User: How can a nanobody grip the Streptococcus uberis thioredoxin family protein at a site where greasy side chains lie among charged ones?

Target: MTQKKIKELISQNNNNIIYIGRRSCPYCQQFITTLEPSILKTQAKIYYLNTEEKDKELFDFADKYQIKEIPQLLVFRENEIVEKYDRSTNQEGLIDFLKKYN

Starting nanobody: QVQLVESGGGLVQAGGSLTLSCVASGRTVSDFTMGWFRQAPGKEREFVAAILVLSGITNYADSVKGRFTISRDDAKNTVYLQMNSLKPEETAVYYCAAQDADSLFGGVNGFDYWGQGTQVTVSS

Structure prediction before any mutation:
């Protein structure tokens, strides 16, 4: 996803759920095995910010929102983080989170 | 940017088997959640199967579990649907679809790219 697209998405006055991660990250690989089936079950719309290619715009975004580790599942509205998913919950907690913001 | 072409449809007797193919061009199938949908006359298009872009996990509609298998061959840039033990009610146009990795959504509205479809007719 381009920086132009993510700036458009996070500025909207509706909730947008964004997954932040990369395929080369072991914690991300583990998290996706729960995340993607939960998306299918809830039919939630989630956008993917791929962090594989690190550029200045990605670093500026991460600094602005104090994103220091991945994976992250965040809800944005009007350029603010509304909620961060608590990865210490189980799949039912993830499904509840997705339904709340779907 | 991605074009999808289905093939392998045709007439088959109930209880028979058929393999559908979906060849992609312009982009690699591994960039997408790939899916199969079907639409019977007078009905809405329904989900059949998907293979998920990030995990590679497969998911199936309850009505086809155990009989249908989705698979992907990245070297041929092709997605397959193996259909076994076919039933007359599975007569439909079958569509291959792709959902860009920018969006992780499993419903019909989340798929951005569609093939033209291939007819499957199951006779009793």
């Amino acid at each position: 996803m381009t920086q132009k697209k993510i700036k458009e998405l996070i500025s909207q006055n509706n909730n947008n759920i964004i997954y932040i991660g990369r395929r080369s990250c072991p914690y991300c690989q583990q998290f996706i095995t729960t995340l993607e089936p939960s998306i299918l079950k809830t039919q939630a719309k989630i956008y993917y910010l791929n962090t594989e290619e690190k550029d200045k715009e990605l670093f500026d975004f991460a600094d602005k929102y104090q994103i220091k580790e991945i994976p992250q599942l965040l809800v944005f509205r009007e350029n603010e983080i509304v909620e961060k998913y608590d990865r210490s919950t189980n799949q039912e907690g993830l499904i509840d989170f997705l339904k709340k913001y779907n | 940017q991605v074009q999808l072409v289905e093939s392998g449809g045709g007439l088959v007797q109930a209880g028979g088997s058929l393999t559908l193919s979906c060849v992609a061009s312009g982009r690699t199938v591994s960039d997408f959640t790939m899916g199969w949908f079907r639409q019977a006359p007078g009905k809405e298009r329904e989900f059949v199967a998907a293979i998920l872009v990030l995990s590679g996990i497969t998911n199936y509609a309850d009505s086809v579990k155990g009989r249908f298998t989705i698979s992907r061959d990245d070297a041929k840039n092709t997605v397959y649907l193996q259909m076994n033990s076919l039933k007359p009610e599975e007569t439909a146009v079958y569509y291959c679809a792709a959902q860009d990795a920018d969006s992780l959504f499993g419903g019909v509205n989340g798929f951005d790219y569609w093939g033209q479809g291939t007819q499957v007719t199951v006779s009793s």

Advisor: It must cover greasy surface without stranding polar groups. Initially, its CDR2 loop meets the target's helical surface around Glu36, while CDR3 hydrogen-bonds to the backbone of target Ile46 and Tyr48. All structures and outcomes here are computed rather than measured. Numbering is sequential along each chain, and each trial swaps nanobody residues in the reference, the best design so far.

User: The first trial swaps Asn59 to Trp and Leu104 to Phe. Asn59 touches target Leu40, and Leu104 touches Ile39, Ile46 and Tyr48. Harmful or helpful?

Advisor: Very harmful, by prediction. No reliable pose emerges. Either ring may be too bulky.

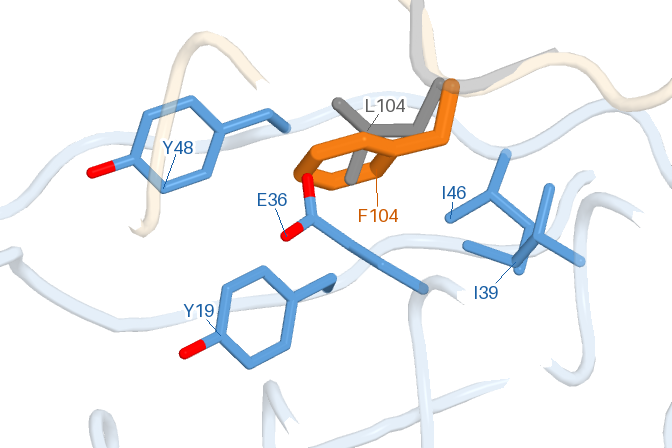
Leu104 to Phe near target Ile39, Ile46 and Tyr48, with the old side chain gray, the new one orange and target residues blue. Here and below, any dashes link polar atoms that lie close in one sampled model; the text counts only contacts that most of the models share.

User: Leu54 nestles among target Tyr19, Arg23, Ile32, Glu36 and Tyr48, while Ser103 grazes Lys45 and Ile46. Is binding better after Leu54 to Phe and Ser103 to Gly?

Advisor: No, it's predicted to be worse. Phe54 loses target Tyr19, and binder Leu52 leaves Leu40. The ring may fit poorly, or glycine may loosen CDR3.

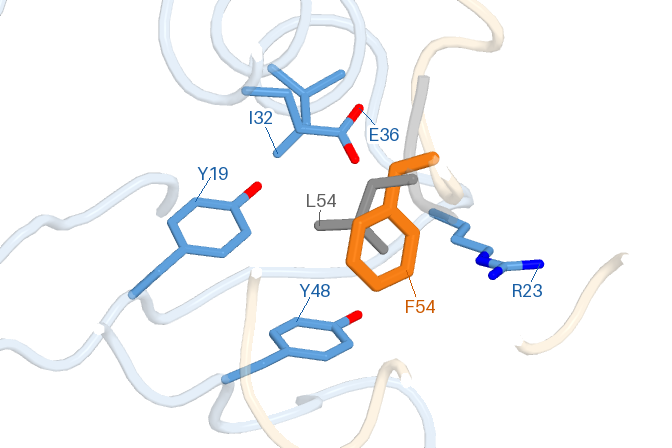
Leu54 to Phe near target Tyr19, Ile32 and Tyr48.

User: Take Leu104 to Ile with Phe105 to Thr, where Phe105 rests on target Lys45. Is that a stronger binder?

Advisor: No, it's expected to bind about as well. Ile104 loses target Tyr48, while Thr105 hydrogen-bonds to the backbone of Gln43 and Ala44. Loss and gain may cancel.

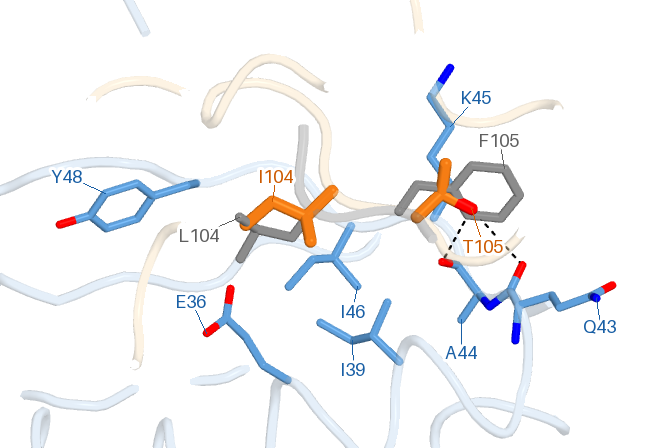
Leu104 to Ile and Phe105 to Thr near target Ile39, Gln43 and Ala44.

User: What about Leu54 to Tyr, in that same cluster, with Ala101 to Ile? Ala101 only brushes target Tyr48.

Advisor: The pair is predicted to be very harmful, and no dependable pose results. Both add bulk near target Tyr48, so crowding is plausible.

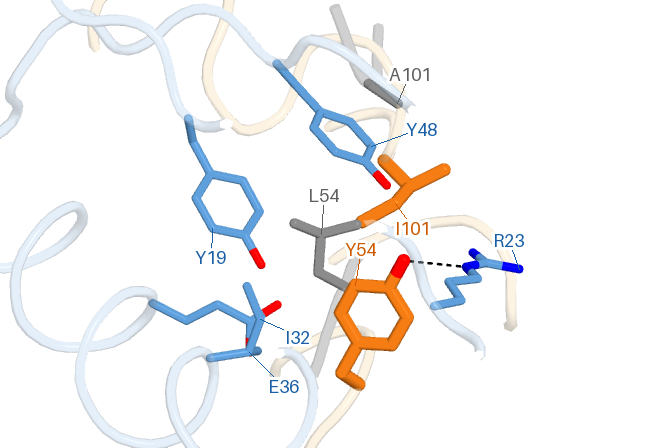
Leu54 to Tyr and Ala101 to Ile near target Ile32 and Tyr48.

User: Asp102 bonds to the backbone of target Met1 and Tyr48. Does Asp102 to Ser, with the lightly touching Ser103 to Thr, improve binding?

Advisor: Yes, the prediction is better, and this becomes the reference. Ser102 releases target Met1 but keeps the Tyr48 backbone bond, and Thr103 rests against Lys45. Threonine's preference for extended backbone may steady this pairing, though either swap could be responsible.

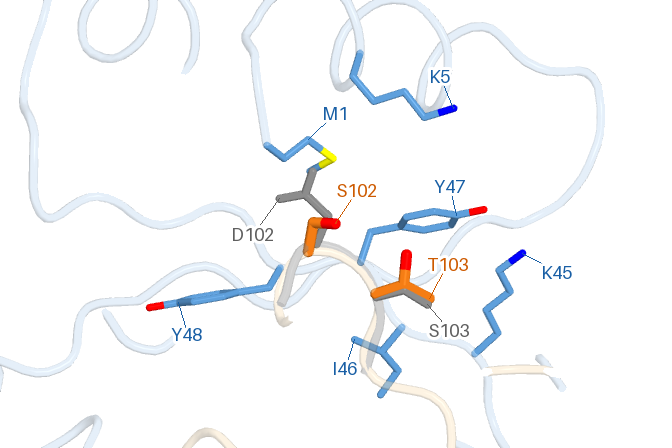
Asp102 to Ser and Ser103 to Thr near target Met1, Lys45 and Tyr48.

User: Leu52 lies against target Glu36 and Leu40, and Val53's backbone bonds to Arg23 and Glu36. Do Leu52 to Ile and Val53 to Thr strengthen binding?

Advisor: No, predicted binding is far weaker, with no trustworthy pose. These modest changes in branching and polarity may disturb the loop's shape.

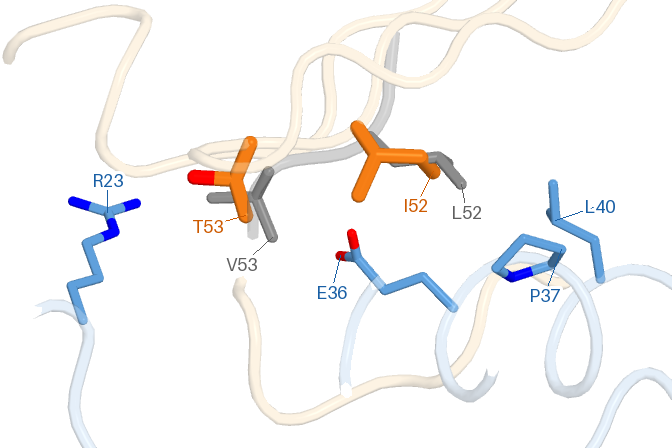
Leu52 to Ile and Val53 to Thr, overlaid on the earlier pose near target Arg23, Glu36 and Leu40.

User: Next come Leu52 to Tyr, Leu54 to Glu and Leu104 to Arg. All three leucines cover greasy target surface. Helpful or harmful?

Advisor: Severely harmful in the prediction, with no credible pose. Burying charge is costly, and Glu54 would probably sit near target Glu36, but no swap is isolated.

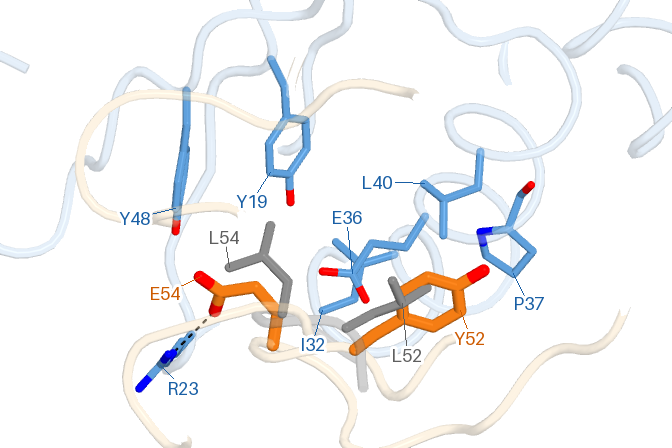
Leu54 to Glu and Leu52 to Tyr near target Ile32, Glu36 and Leu40.

User: Thr103 touches target Lys45, and Gly106 skims Ile39, Leu40, Gln43 and Ala44. Is binding better with Thr103 to Trp and Gly106 to Met?

Advisor: It's computed to be worse. Trp103 spreads over target Leu9, Lys45, Ile46 and Tyr47, and Met106 reaches Lys45, but binder Leu54 stops packing against Glu36. The added bulk may unsettle CDR2.

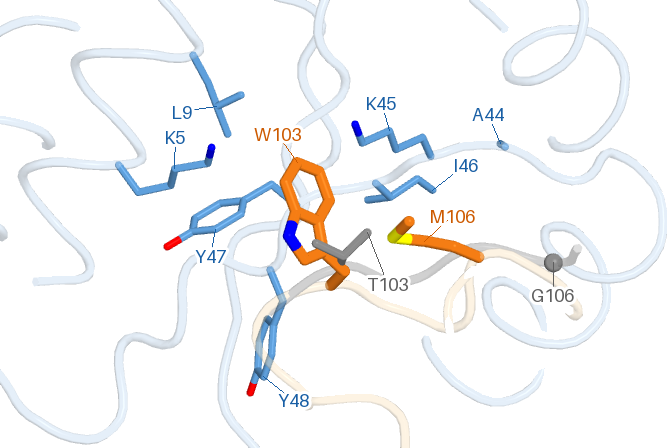
Thr103 to Trp and Gly106 to Met near target Leu9, Lys45 and Tyr47.

User: Phe105 now contacts target Gln43, Ala44 and Lys45, while Asp112 has no lasting contact. Do Phe105 to Arg and Asp112 to Glu make a stronger binder?

Advisor: Yes, far stronger by prediction, and both enter the reference. Arg105 lies against target Lys45 despite their like charges, and Glu112 makes no steady contact. Binder Thr103 gains Tyr47, while Leu104 loses Tyr48. These contacts don't explain so large a gain.

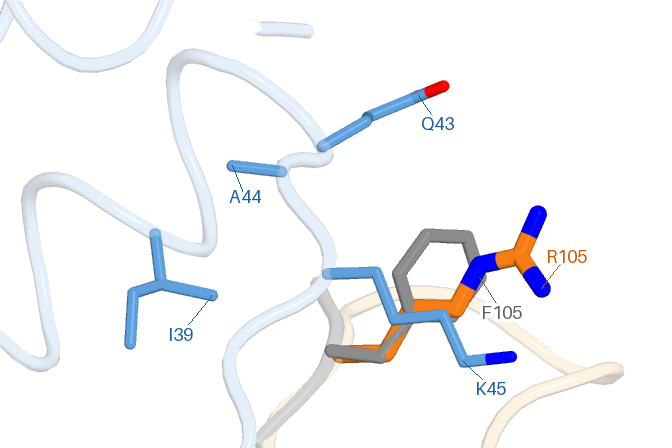
Phe105 to Arg near target Gln43, Ala44 and Lys45.

User: How do Leu54 to Ile, within its cluster, and Ile57 to Ser affect the complex? Ile57 covers target Thr33 and Pro37.

Advisor: The predicted effect is roughly neutral. Ile54 keeps leucine's partners and adds a backbone bond to target Arg23. Ser57 loses contact, but binder Leu52 picks up Pro37, perhaps compensating.

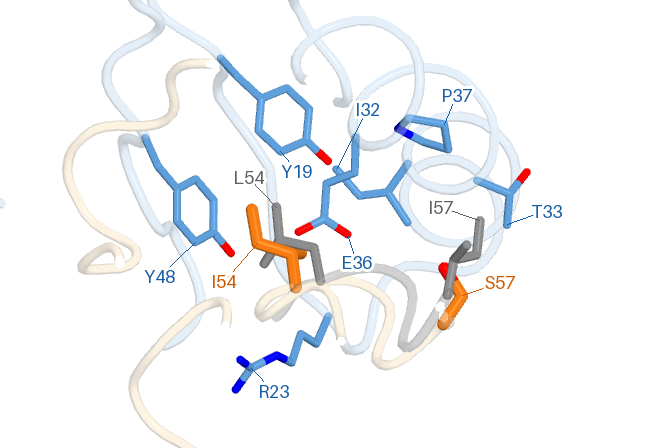
Leu54 to Ile and Ile57 to Ser near target Arg23, Thr33 and Pro37.

User: Consider Ile57 to Leu, Asn59 to Tyr and Asn109 to Lys. Ile57 still covers that helix, Asn59 touches target Leu40, and Asn109 has no steady partner. Better or not?

Advisor: Better, the model predicts, and all three carry forward. Leu57 keeps target Thr33, Tyr59 covers Pro37 and Leu40, and binder Leu52 gains Pro37. Lys109 stays unengaged. Fuller coverage of the helix is a plausible reason.

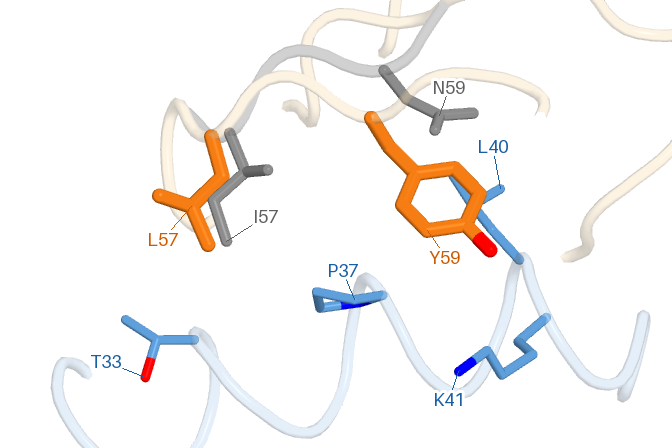
Asn59 to Tyr and Ile57 to Leu near target Thr33, Pro37 and Leu40.

User: Leu52 now spans target Glu36, Pro37 and Leu40, and Arg105 flanks Lys45. Is a variant with Leu52 to His and Arg105 to Gln stronger?

Advisor: No, it's modelled as much weaker. His52 hydrogen-bonds to target Glu36 and Gln105 to Gln43's backbone. However, His52 abandons Pro37 and Leu40, and binder Val53 and Leu54 lose their backbone bonds to Glu36. The new bonds seem poor compensation.

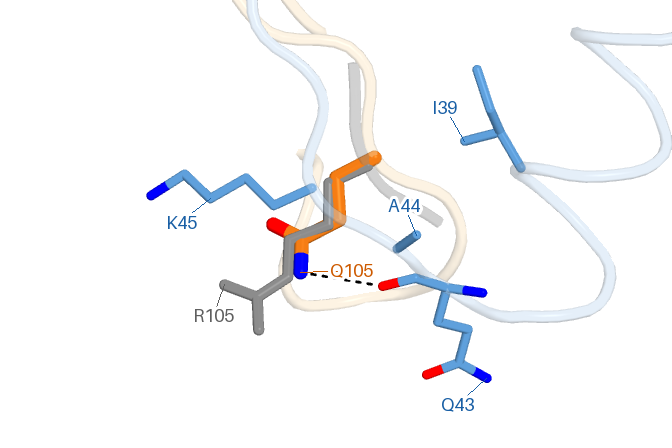
Arg105 to Gln near target Gln43, Ala44 and Lys45.

User: Ser102 and Leu104 pair with the backbone of target Tyr48 and Ile46, and Leu104 touches Ile39. Do Ser102 to Met and Leu104 to Tyr help or harm?

Advisor: They're predicted to do great harm. The pose shifts: Met102 takes over target Ile39 and the Ile46 bond, and Tyr104 moves to Leu40. Methionine may be competing for leucine's greasy seat, pulling the loop out of register.

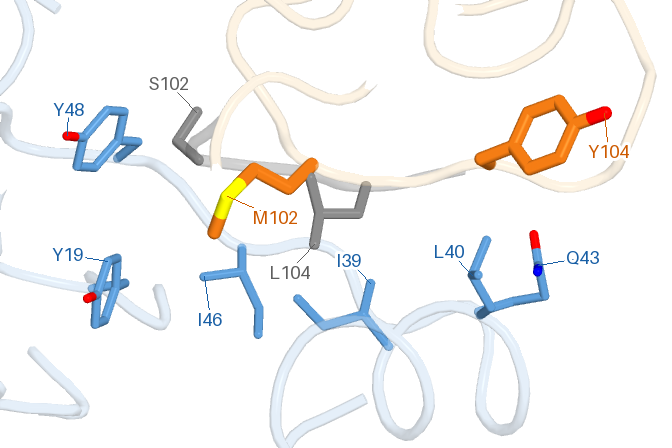
Ser102 to Met and Leu104 to Tyr near target Ile39, Leu40 and Ile46, with the old binder overlaid on the new pose.

User: Is binding better after Leu54 to Ile, Tyr59 to Val and Gly106 to Leu? Leu54 fills its cluster, Tyr59 covers target Pro37 and Leu40, and Gly106 hardly touches.

Advisor: No, it's expected to be far worse. Ile54 loses the backbone bond to target Glu36, Val59 loses Pro37, and Leu106 finds no steady partner. Ile54 was tolerated earlier, so suspicion leans toward the other two.

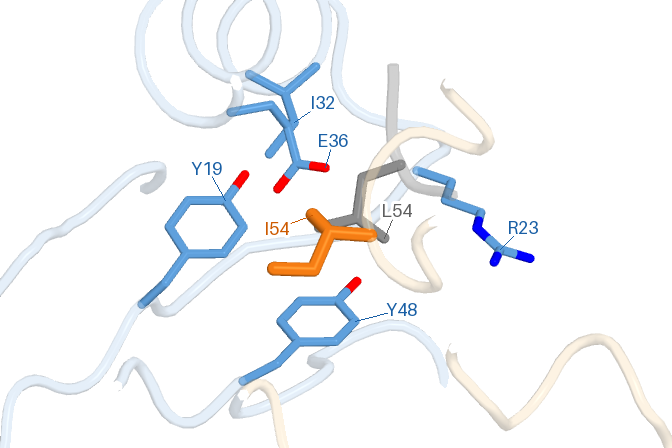
Leu54 to Ile near target Tyr19, Ile32 and Glu36.

User: Val53's backbone holds target Arg23 and Glu36, and Leu104 sits on Ile39. Do Val53 to Ser and Leu104 to Met give a stronger binder?

Advisor: No, a much weaker one, by prediction. Ser53 bonds to target Arg23 but loses Glu36, while Met104 reaches Tyr19, Ile39 and Ile46. The lost bond may matter more than the extra packing.

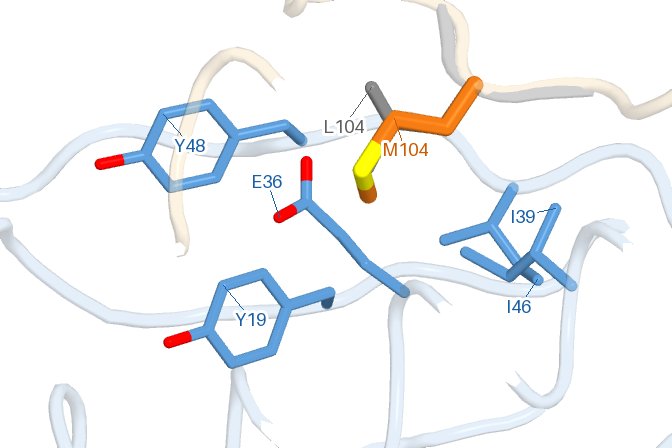
Leu104 to Met near target Tyr19, Ile39 and Ile46.

User: What of Tyr59 to Leu, over target Pro37 and Leu40, with Ser102 to Phe, at the Tyr48 backbone bond?

Advisor: That's predicted to be harmful. Phe102 keeps the bond and reaches target Tyr47 and the N-terminal segment, but binder residues 52 and 59 both lose Pro37. Uncovering the helix could contribute, as could the ring's bulk.

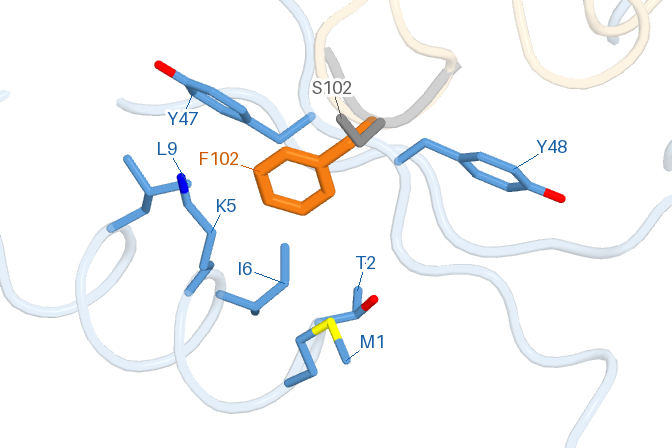
Ser102 to Phe near target Ile6, Leu9 and Tyr47.

User: Ala50 has no steady contact, and Tyr59 lies on the helix. Is binding better with Ala50 to Arg and Tyr59 to Glu?

Advisor: Not better; the prediction is about unchanged. Both new side chains touch target Leu40, and binder Leu57 takes over Pro37. Their carbon stems may partly replace the ring.

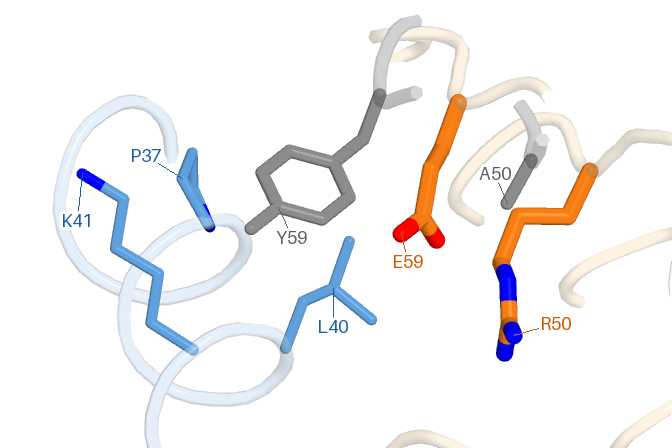
Tyr59 to Glu and Ala50 to Arg near target Pro37 and Leu40.

User: Gly56 grazes target Glu36, and Gly106 skims the stretch around Leu40. Do Gly56 to His and Gly106 to Leu strengthen binding?

Advisor: No, computed binding is far weaker, and the pose moves. His56 meets target Arg23, Leu106 makes no lasting contact, and binder Leu52 loses Pro37 and Leu40. Either glycine may permit a close approach or bend that larger residues resist.

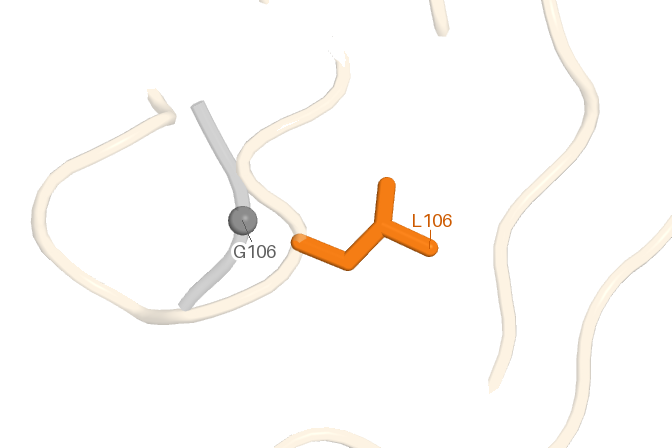
Gly106 to Leu, with the old binder overlaid on the new pose and no target residue close enough to draw.

User: Leu57 touches target Thr33, and Ala101 brushes Tyr48. Are Leu57 to Trp and Ala101 to Gln helpful or harmful?

Advisor: Harmful, as predicted. Trp57 still touches only target Thr33, Gln101 presses on Tyr48, and binder Leu52 loses Pro37. The extra bulk may nudge CDR2 aside.

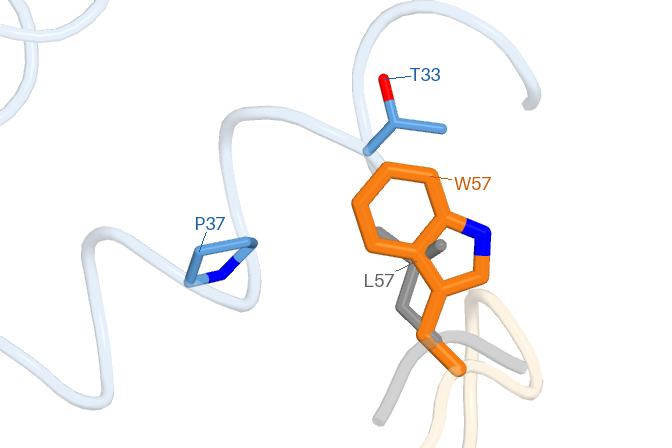
Leu57 to Trp near target Thr33 and Pro37.

User: Which design is best overall, and what does this target want?

Advisor: The reference carrying Leu57, Tyr59, Ser102, Thr103, Arg105, Lys109 and Glu112 is predicted to bind far better than the start, in a confidently modelled pose.

Final nanobody: QVQLVESGGGLVQAGGSLTLSCVASGRTVSDFTMGWFRQAPGKEREFVAAILVLSGLTYYADSVKGRFTISRDDAKNTVYLQMNSLKPEETAVYYCAAQDASTLRGGVKGFEYWGQGTQVTVSS

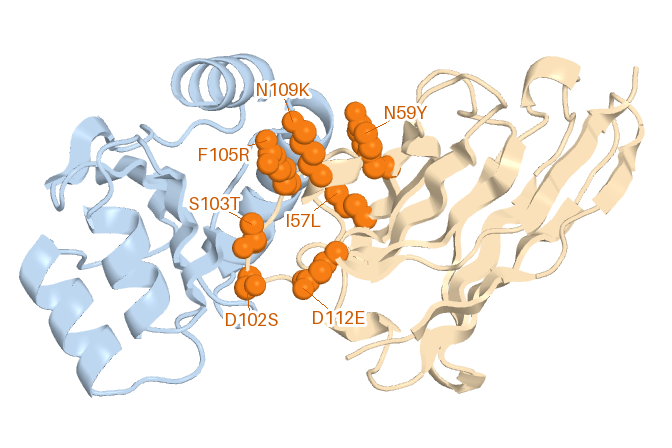
The final complex, with the target pale blue, the binder pale orange and side chains that differ from the start as orange spheres.

In CDR2, the predictions favor Leu52 on the target helix and leucine or isoleucine at 54 against target Tyr19, Ile32 and Tyr48. Binder Val53, Leu54 and Ser55 hydrogen-bond to target Glu36. Tyr59 suits Pro37 and Leu40, although Glu59 with Arg50 does about as well.

In CDR3, they favor small Ser102 and Thr103, with leucine or isoleucine at 104 on target Ile39, preserving the backbone pairing with Ile46 and Tyr48. Arg105 with Glu112 is favored for unclear reasons.

They disfavor variants with rings or charges at binder positions 52, 54 and 104, bulk at 101 to 103, or replacements for Gly56 and Gly106. Since swaps come in groups, these rules are inferences, but preserving both loops' fit appears to matter more than adding contacts.